User: The target is a RelE/ParE family toxin of a type II toxin-antitoxin system from Eubacteriales: MTYKIKYLPLAVQDLNDIARYLSGFYPKTARRVLKEMREKITKLGDTPRMCEVYALDPTYRKLVADQYLVFYHVNENIKVVEIHRVLRGSWNLPQYLE

The starting antibody Fv is: VH: QVQLQESGPGLVKPSETLSLTCTVSGGSISLTYYSWGWIRQPPGKGLEWIGSIYYRGSTDYNPSLKSRVTISVDTSKNQFSLKMNSMTAADTAVYYCARIGFGDPKNPDDLFAGYFDYWGQGTLVTVSS VL: QSALTQPPSVSGAPGQRVAISCTGSSANIGAGDGVHWYQQLPRTAPKLLIYGNNKRPSGVPDRFSGSQSGTSASLVITGLQPEDEADYFCQSADSSLRAYVFGTGTKVTVL

Structure prediction before any mutation:
Amino acid sequence: MTYKIKYLPLAVQDLNDIARYLSGFYPKTARRVLKEMREKITKLGDTPRMCEVYALDPTYRKLVADQYLVFYHVNENIKVVEIHRVLRGSWNLPQYLE
Amino acid sequence: QVQLQESGPGLVKPSETLSLTCTVSGGSISLTYYSWGWIRQPPGKGLEWIGSIYYRGSTDYNPSLKSRVTISVDTSKNQFSLKMNSMTAADTAVYYCARIGFGDPKNPDDLFAGYFDYWGQGTLVTVSS
Amino acid sequence: QSALTQPPSVSGAPGQRVAISCTGSSANIGAGDGVHWYQQLPRTAPKLLIYGNNKRPSGVPDRFSGSQSGTSASLVITGLQPEDEADYFCQSADSSLRAYVFGTGTKVTVL
């Protein structure tokens, strides 16, 4: 059974910002990083609970993708993995997850 | 179609701050596949990229100018702006604003590092006491 | 400040072929992320002429062509016309500076 992947509006915006940040001076890196991230996110449909729970807010699970963290919820009622944010691992994360 | 126009004072005193605004017309500044840049050209000399901004606020600056440059955007006015502190005679130049593209319109999967596809007409800024 | 190196000037008669070299480094042209070219007519703003090494925007004649190899790029103008008399600049990103860098510029004179 495969869960559907749903990107929430802020996650889409985060991805666009990452694409813009990388493409300015590193367009080949941008293509590679975003493609690999999308592939990892897609695999969450088969294994939605494989990634660790985020200790500071356990409603989130976090997927590591290169230098980025993908924060998501698993909605069991509708069998959906909800992608909430895509953030840099070096950021002060609590201020972005509120 | 897209047009860019620089505005601001043409004369700045030494040590003061230059403030320029670029007004974008014939298209929106709020597009994910463009950034917006400032370039200058001293009279009779070459081109120097100053910095750029993405409409959501992230900036890139020329390392040689970064300590005294700030670029900002006002999406409600379809404008972006340049402030450059501590002006000297060496900063006398024509200042251009430009749109920065990253892809090939004919093949969207082809990405390139930024290029300046539309330019304003330029505004001469003279630094003189 | 790093710049890409171009010859200061080149010249040719109408109908002839001229080439403008643009030399950089592994951090800029050699990264393969695209070399772009601009034409600047006297007292005007630069205009995009070539992007992504060899692509022409709409309205640019096919007598303008570009190429990139290694750490260098070239702009070729065939069938040189009097209106091609202008300054030409190459441009690339530089990954080590995290900056856009322009060439030193080449004046094309039509004899």

Where is the site?

Model: It spans helical target residues from Q13 to L34 and the intervening G24-F25-Y26 loop. Antibody residues are marked VH or VL, numbered sequentially along each chain; unmarked residues are the target's. All structures and binding effects here are computed predictions, not measurements.

User: What does VL Y100→D do in the first trial?

Model: This CDR-L3 tyrosine lies against G24 and F25 and hydrogen-bonds to the G24 backbone. The variant is inferior to the start by the score and cannot be placed reliably. A short, charged side chain probably cannot replace a ring beside F25.

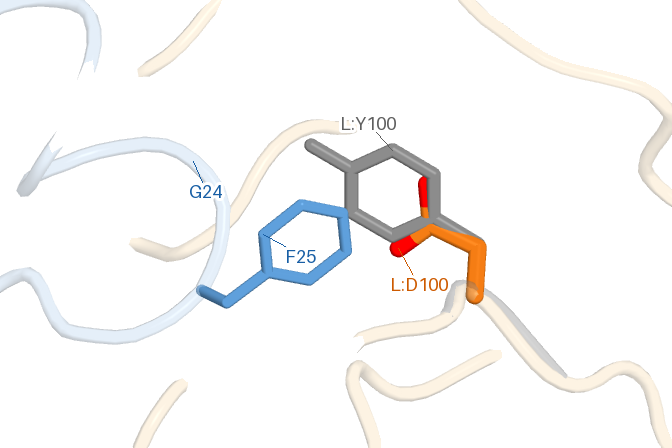
VL Y100→D near G24 and F25, overlaid on the earlier pose, with the old side chain gray, the new orange and target residues blue. These views use one predicted model apiece and draw its polar contacts as dashes; the description keeps to bonds found in a majority of the models.

User: What about VH R56→H + VH F102→W + VL Y100→M?

Model: VH R56 hydrogen-bonds to Q13 and forms a salt bridge with D17, VH F102 touches R20 and G24, and VL Y100 meets the loop. By the score, the trio is far inferior. Its position is uncertain, and no single mutation can be blamed.

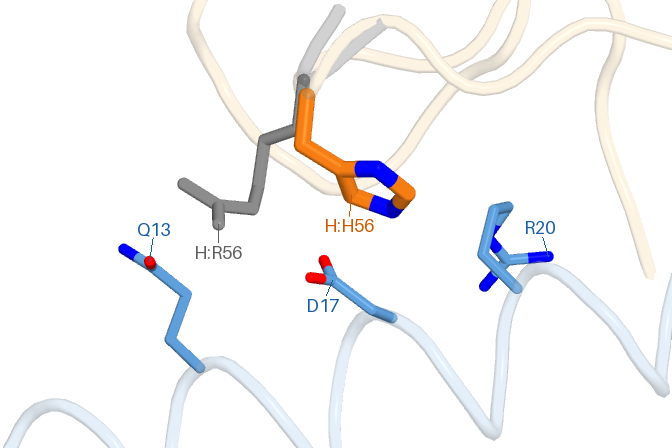
VH R56→H near Q13, D17 and R20, overlaid on the earlier pose.

User: And VL Y100→L?

Model: This removes the ring against G24 and F25 and its hydrogen bond. The result is far inferior, with no dependable pose. Hydrophobicity alone seems insufficient here.

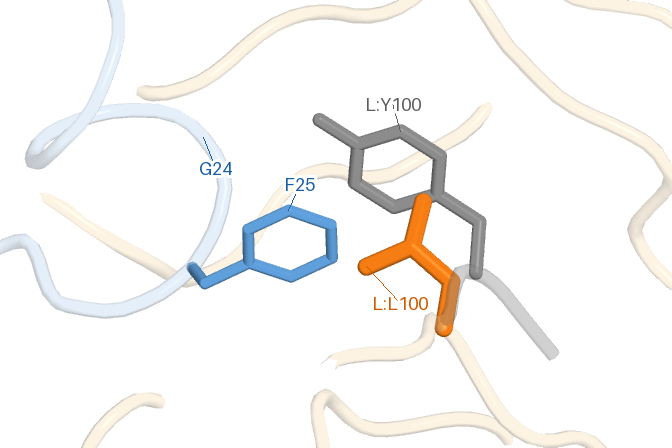
VL Y100→L beside G24 and F25.

User: How does VH S35→G + VL A93→S + VL Y100→F fare?

Model: VH S35 grazes R20, while VL A93 and VL Y100 both contact F25. The score rates this far inferior, and the placement is unresolved. Losing the tyrosine hydroxyl may matter, but the accompanying mutations prevent that conclusion.

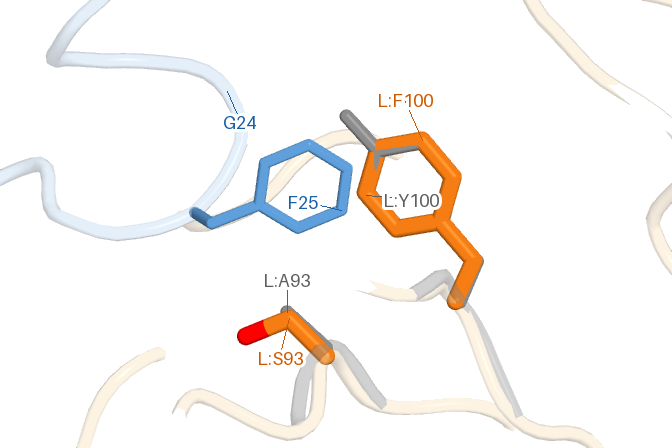
VL Y100→F + VL A93→S near G24 and F25, overlaid on the earlier pose.

User: What happens with VH R56→L?

Model: The CDR-H2 arginine engages Q13 and D17. Leucine proves far inferior by the score. No trustworthy pose emerges, plausibly because leucine offers neither a positive charge nor a side-chain hydrogen bond to this polar patch.

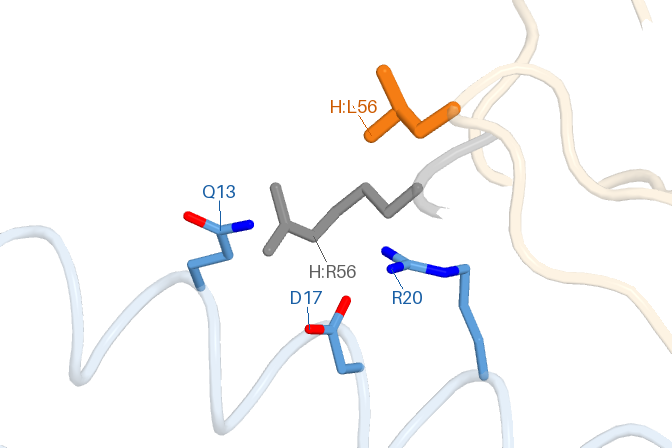
VH R56→L with Q13, D17 and R20.

User: And VH A113→S + VL S95→L + VL Y100→R?

Model: VH A113 touches P27, VL S95 contacts Y26 with a backbone hydrogen bond, and VL Y100 covers G24 and F25. The combination is inferior. Its geometry is uncertain, and the three effects around the loop cannot be separated.

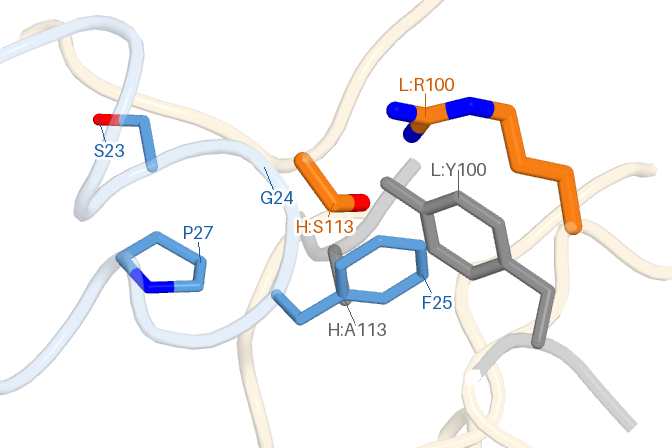
VH A113→S + VL Y100→R with S23, G24, F25 and P27.

User: What does VL R98→S do?

Model: This CDR-L3 arginine only brushes Y21, F25 and Y26. By the score, serine is inferior, and the complex is poorly defined. Such light contacts explain little, though a long side chain may help cover these aromatics.

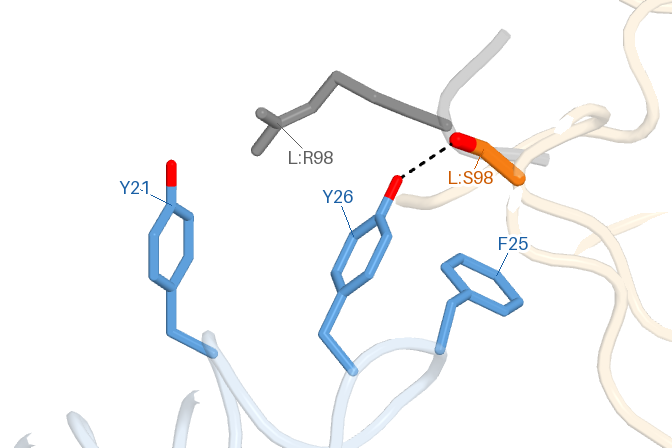
VL R98→S near Y21, F25 and Y26.

User: How about VH T32→Q + VL G32→D + VL S95→L?

Model: VH T32 touches N16 and has a backbone hydrogen bond to R20, VL G32 skims K28, and VL S95 meets Y26. This set comes out far inferior. Without a reliable structure, the cause stays open.

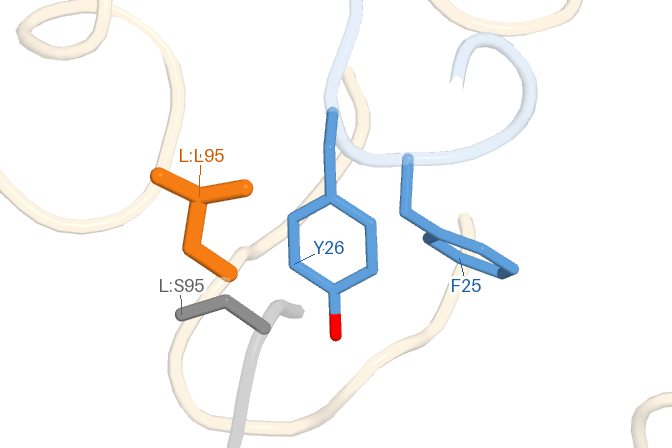
VL S95→L beside F25 and Y26.

User: And VH Y54→R + VH F102→L + VL D33→N?

Model: VH Y54 contacts D17 and R20, VH F102 contacts R20 and G24, and VL D33 touches P27. The variant is inferior by the score. Both new VH residues keep only R20, while VL N33 retains P27. CDR-H3 prolines gain N16, R31 and L34, but VH R56 loses contacts with Q13 and D17. Weaker coverage of that patch may contribute.

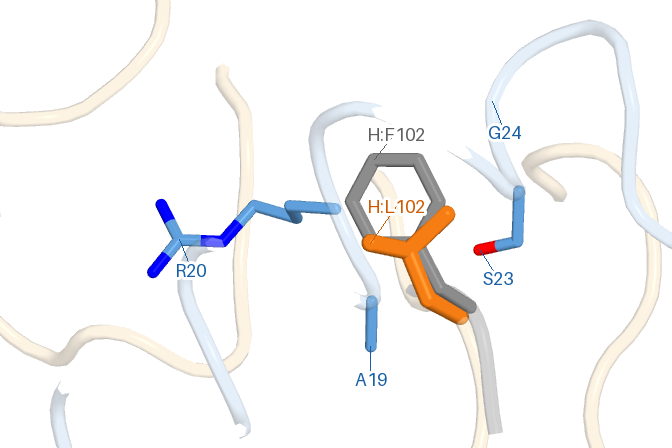
VH F102→L with A19, R20, S23 and G24, the old binder overlaid on the new pose.

User: What about VH F112→V?

Model: This CDR-H3 phenylalanine makes only glancing contact with S23 and P27. Valine is superior by the score and is carried forward in the best design so far. Its own contacts stay marginal, but VH P108 gains L34, K35 and R38, while VH T32 loses its bond to R20 and VH R56 loses packing against Q13 and D17. The benefit may be indirect, through a resettled CDR-H3.

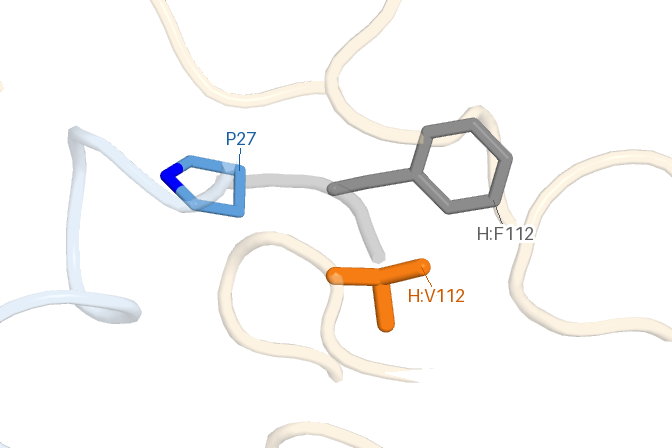
VH F112→V near P27.

User: And VH A113→V?

Model: The alanine rests against P27. The score finds this inferior to the best design so far. Valine adds F25, and VH T32 and VH R56 recover contacts, but VH P108 loses L34 and K35, and VH D109 loses a salt bridge to K35. Extra bulk may displace CDR-H3.

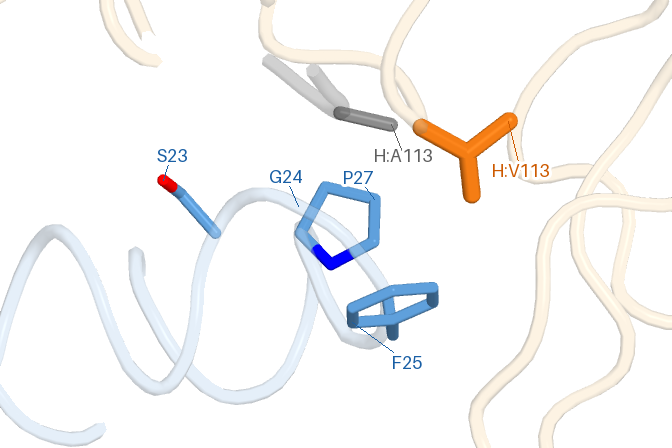
VH A113→V with S23, G24, F25 and P27.

User: What comes of VH T32→S + VH D109→G + VH L111→F?

Model: In the best design so far, VH T32 touches D17, VH D109 pairs with K35, and VH L111 contacts A19 and A30, with a backbone hydrogen bond to R31. The combination is superior, and all three are kept.

VH S32 hydrogen-bonds to N16 and, through backbone, to R20. VH G109 gives up the salt bridge, while VH F111 spreads across A19, S23, P27, A30, R31 and L34. VH R56 regains its packing as VH P108 loses its own. The ring plausibly suits this largely nonpolar surface, but no mutation earns credit alone.

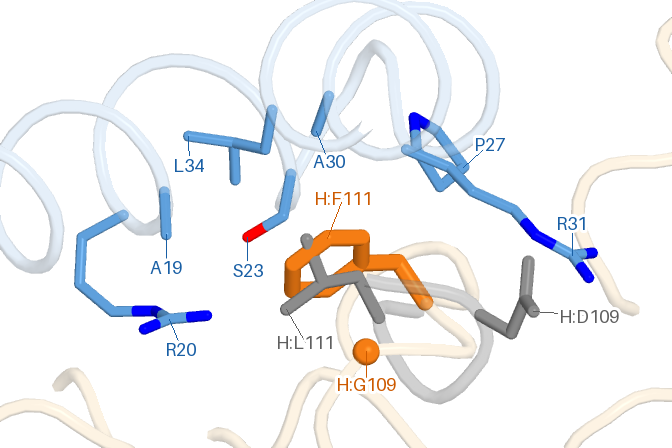
VH L111→F + VH D109→G with A19, R20, S23, P27, A30, R31 and L34.

User: How does VL Y100→K fare?

Model: The tyrosine now lies against G24 and F25 without its hydrogen bond. Lysine is far inferior by the score and leaves the pose uncertain. As with aspartate and leucine, the missing flat ring is a likely reason.

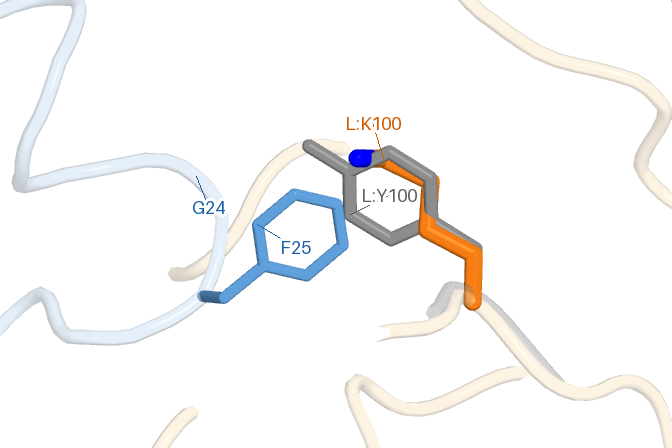
VL Y100→K near G24 and F25, overlaid on the earlier pose.

User: And VH Y54→F?

Model: This CDR-H2 tyrosine contacts D17 and R20 and now hydrogen-bonds to D17. By the score, phenylalanine is far inferior. It keeps the packing but loses that bond, while VH A113 gains P27 and VL Y100 bonds to G24 again. The hydroxyl probably suits these charged surroundings.

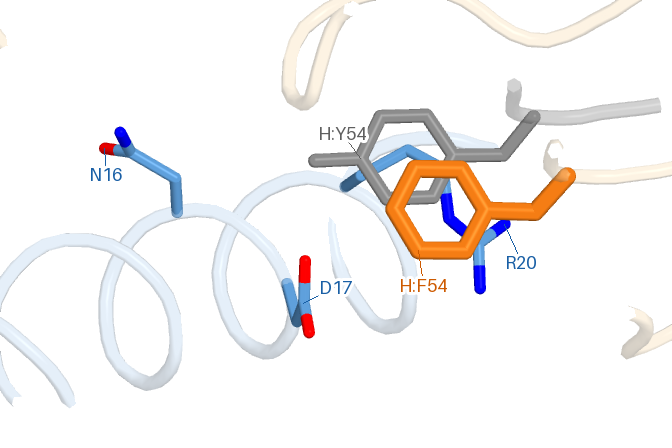
VH Y54→F with N16, D17 and R20.

User: What does VH S58→L do?

Model: This CDR-H2 serine has no consistent target contact. Leucine is superior and joins the best design so far. It reaches R20 and Y21, and VL R98 also settles against Y21, probably burying more nonpolar surface. VH F111 loses A19, and VH Y54 loses its hydrogen bond to D17, so that bond alone may not explain the preference for tyrosine.

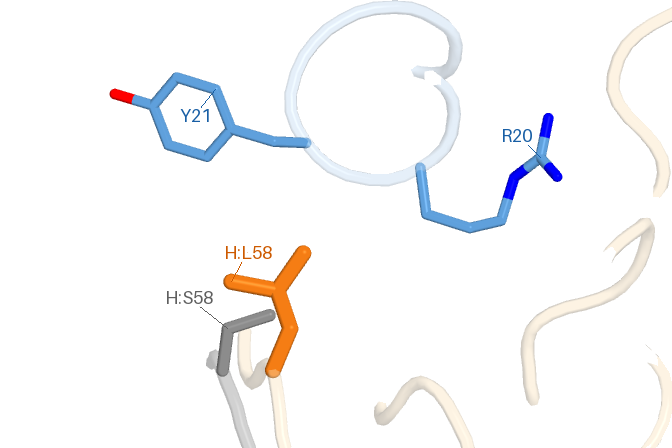
VH S58→L beside R20 and Y21.

User: What about VH Y54→I + VH D60→S + VH F111→A?

Model: VH Y54 touches D17 and R20, VH D60 touches F25, and VH F111 spans S23, P27, A30, R31 and L34. The score rates the set far inferior. VH I54 keeps only R20, VH S60 retains F25, and VH A111 keeps only P27; VH L58 trades R20 for W91. Losing two rings probably strips away useful packing, though neither loss is isolated.

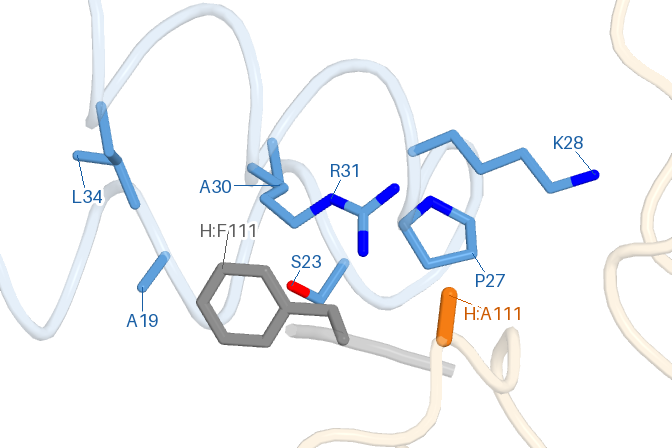
VH F111→A with A19, S23, P27, K28, A30, R31 and L34.

User: And VH A113→Q?

Model: The alanine now just skirts S23, G24 and P27. Glutamine is inferior by the score, although it contacts P27 more firmly. The contacts do not explain this, but together with valine it suggests limited room.

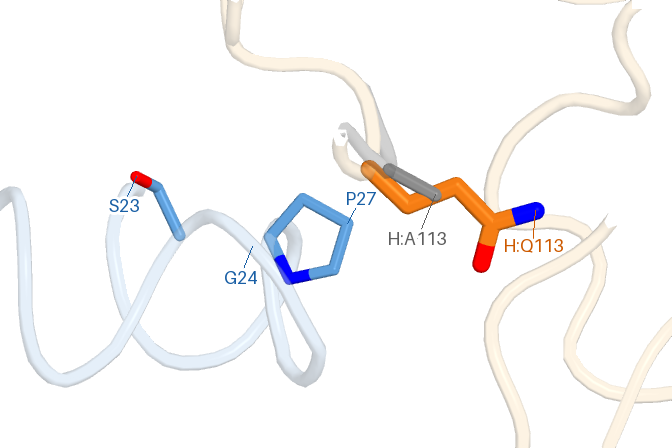
VH A113→Q with S23, G24 and P27.

User: Which design is best overall?

Model: The one carrying VH T32→S + VH S58→L + VH D109→G + VH L111→F + VH F112→V. It is far superior to the start by the score, with a confidently predicted interface.

Its sequence is: VH: QVQLQESGPGLVKPSETLSLTCTVSGGSISLSYYSWGWIRQPPGKGLEWIGSIYYRGLTDYNPSLKSRVTISVDTSKNQFSLKMNSMTAADTAVYYCARIGFGDPKNPGDFVAGYFDYWGQGTLVTVSS VL: QSALTQPPSVSGAPGQRVAISCTGSSANIGAGDGVHWYQQLPRTAPKLLIYGNNKRPSGVPDRFSGSQSGTSASLVITGLQPEDEADYFCQSADSSLRAYVFGTGTKVTVL

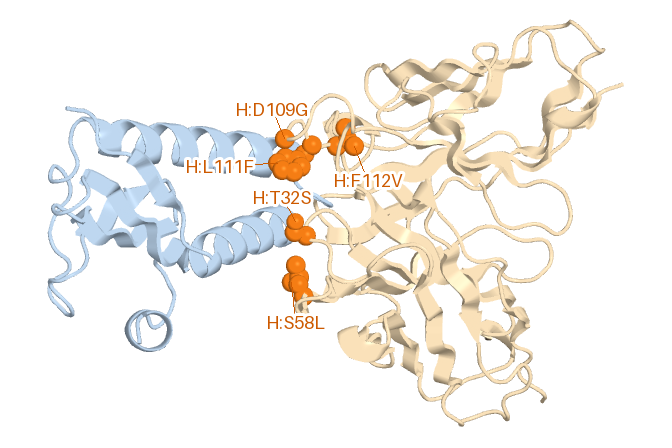
The final complex, with the target pale blue, the binder pale orange and side chains that differ from the start as orange spheres.

User: What does this target want from a binder?

Model: The predictions favor enclosing the G24-F25-Y26 loop, with tyrosine at VL 100, a long arginine at VL 98 and a backbone hydrogen bond from VH G114 to G24. VH W49, VH D60 and VL A93 also surround F25.

Along the first helix, they favor arginine at VH 56 for Q13 and D17, tyrosine at VH 54 for D17 and R20, and nonpolar leucine at VH 58 for R20 and Y21. In CDR-H3, they favor valine over phenylalanine at VH 112 and small alanine at VH 113. VH F111 covers the surface from P27 to L34, though its benefit appears only alongside VH S32 and VH G109.

They disfavor replacing VL Y100, removing the VH R56 charge or VH Y54 hydroxyl, shortening VL R98, and enlarging VH A113.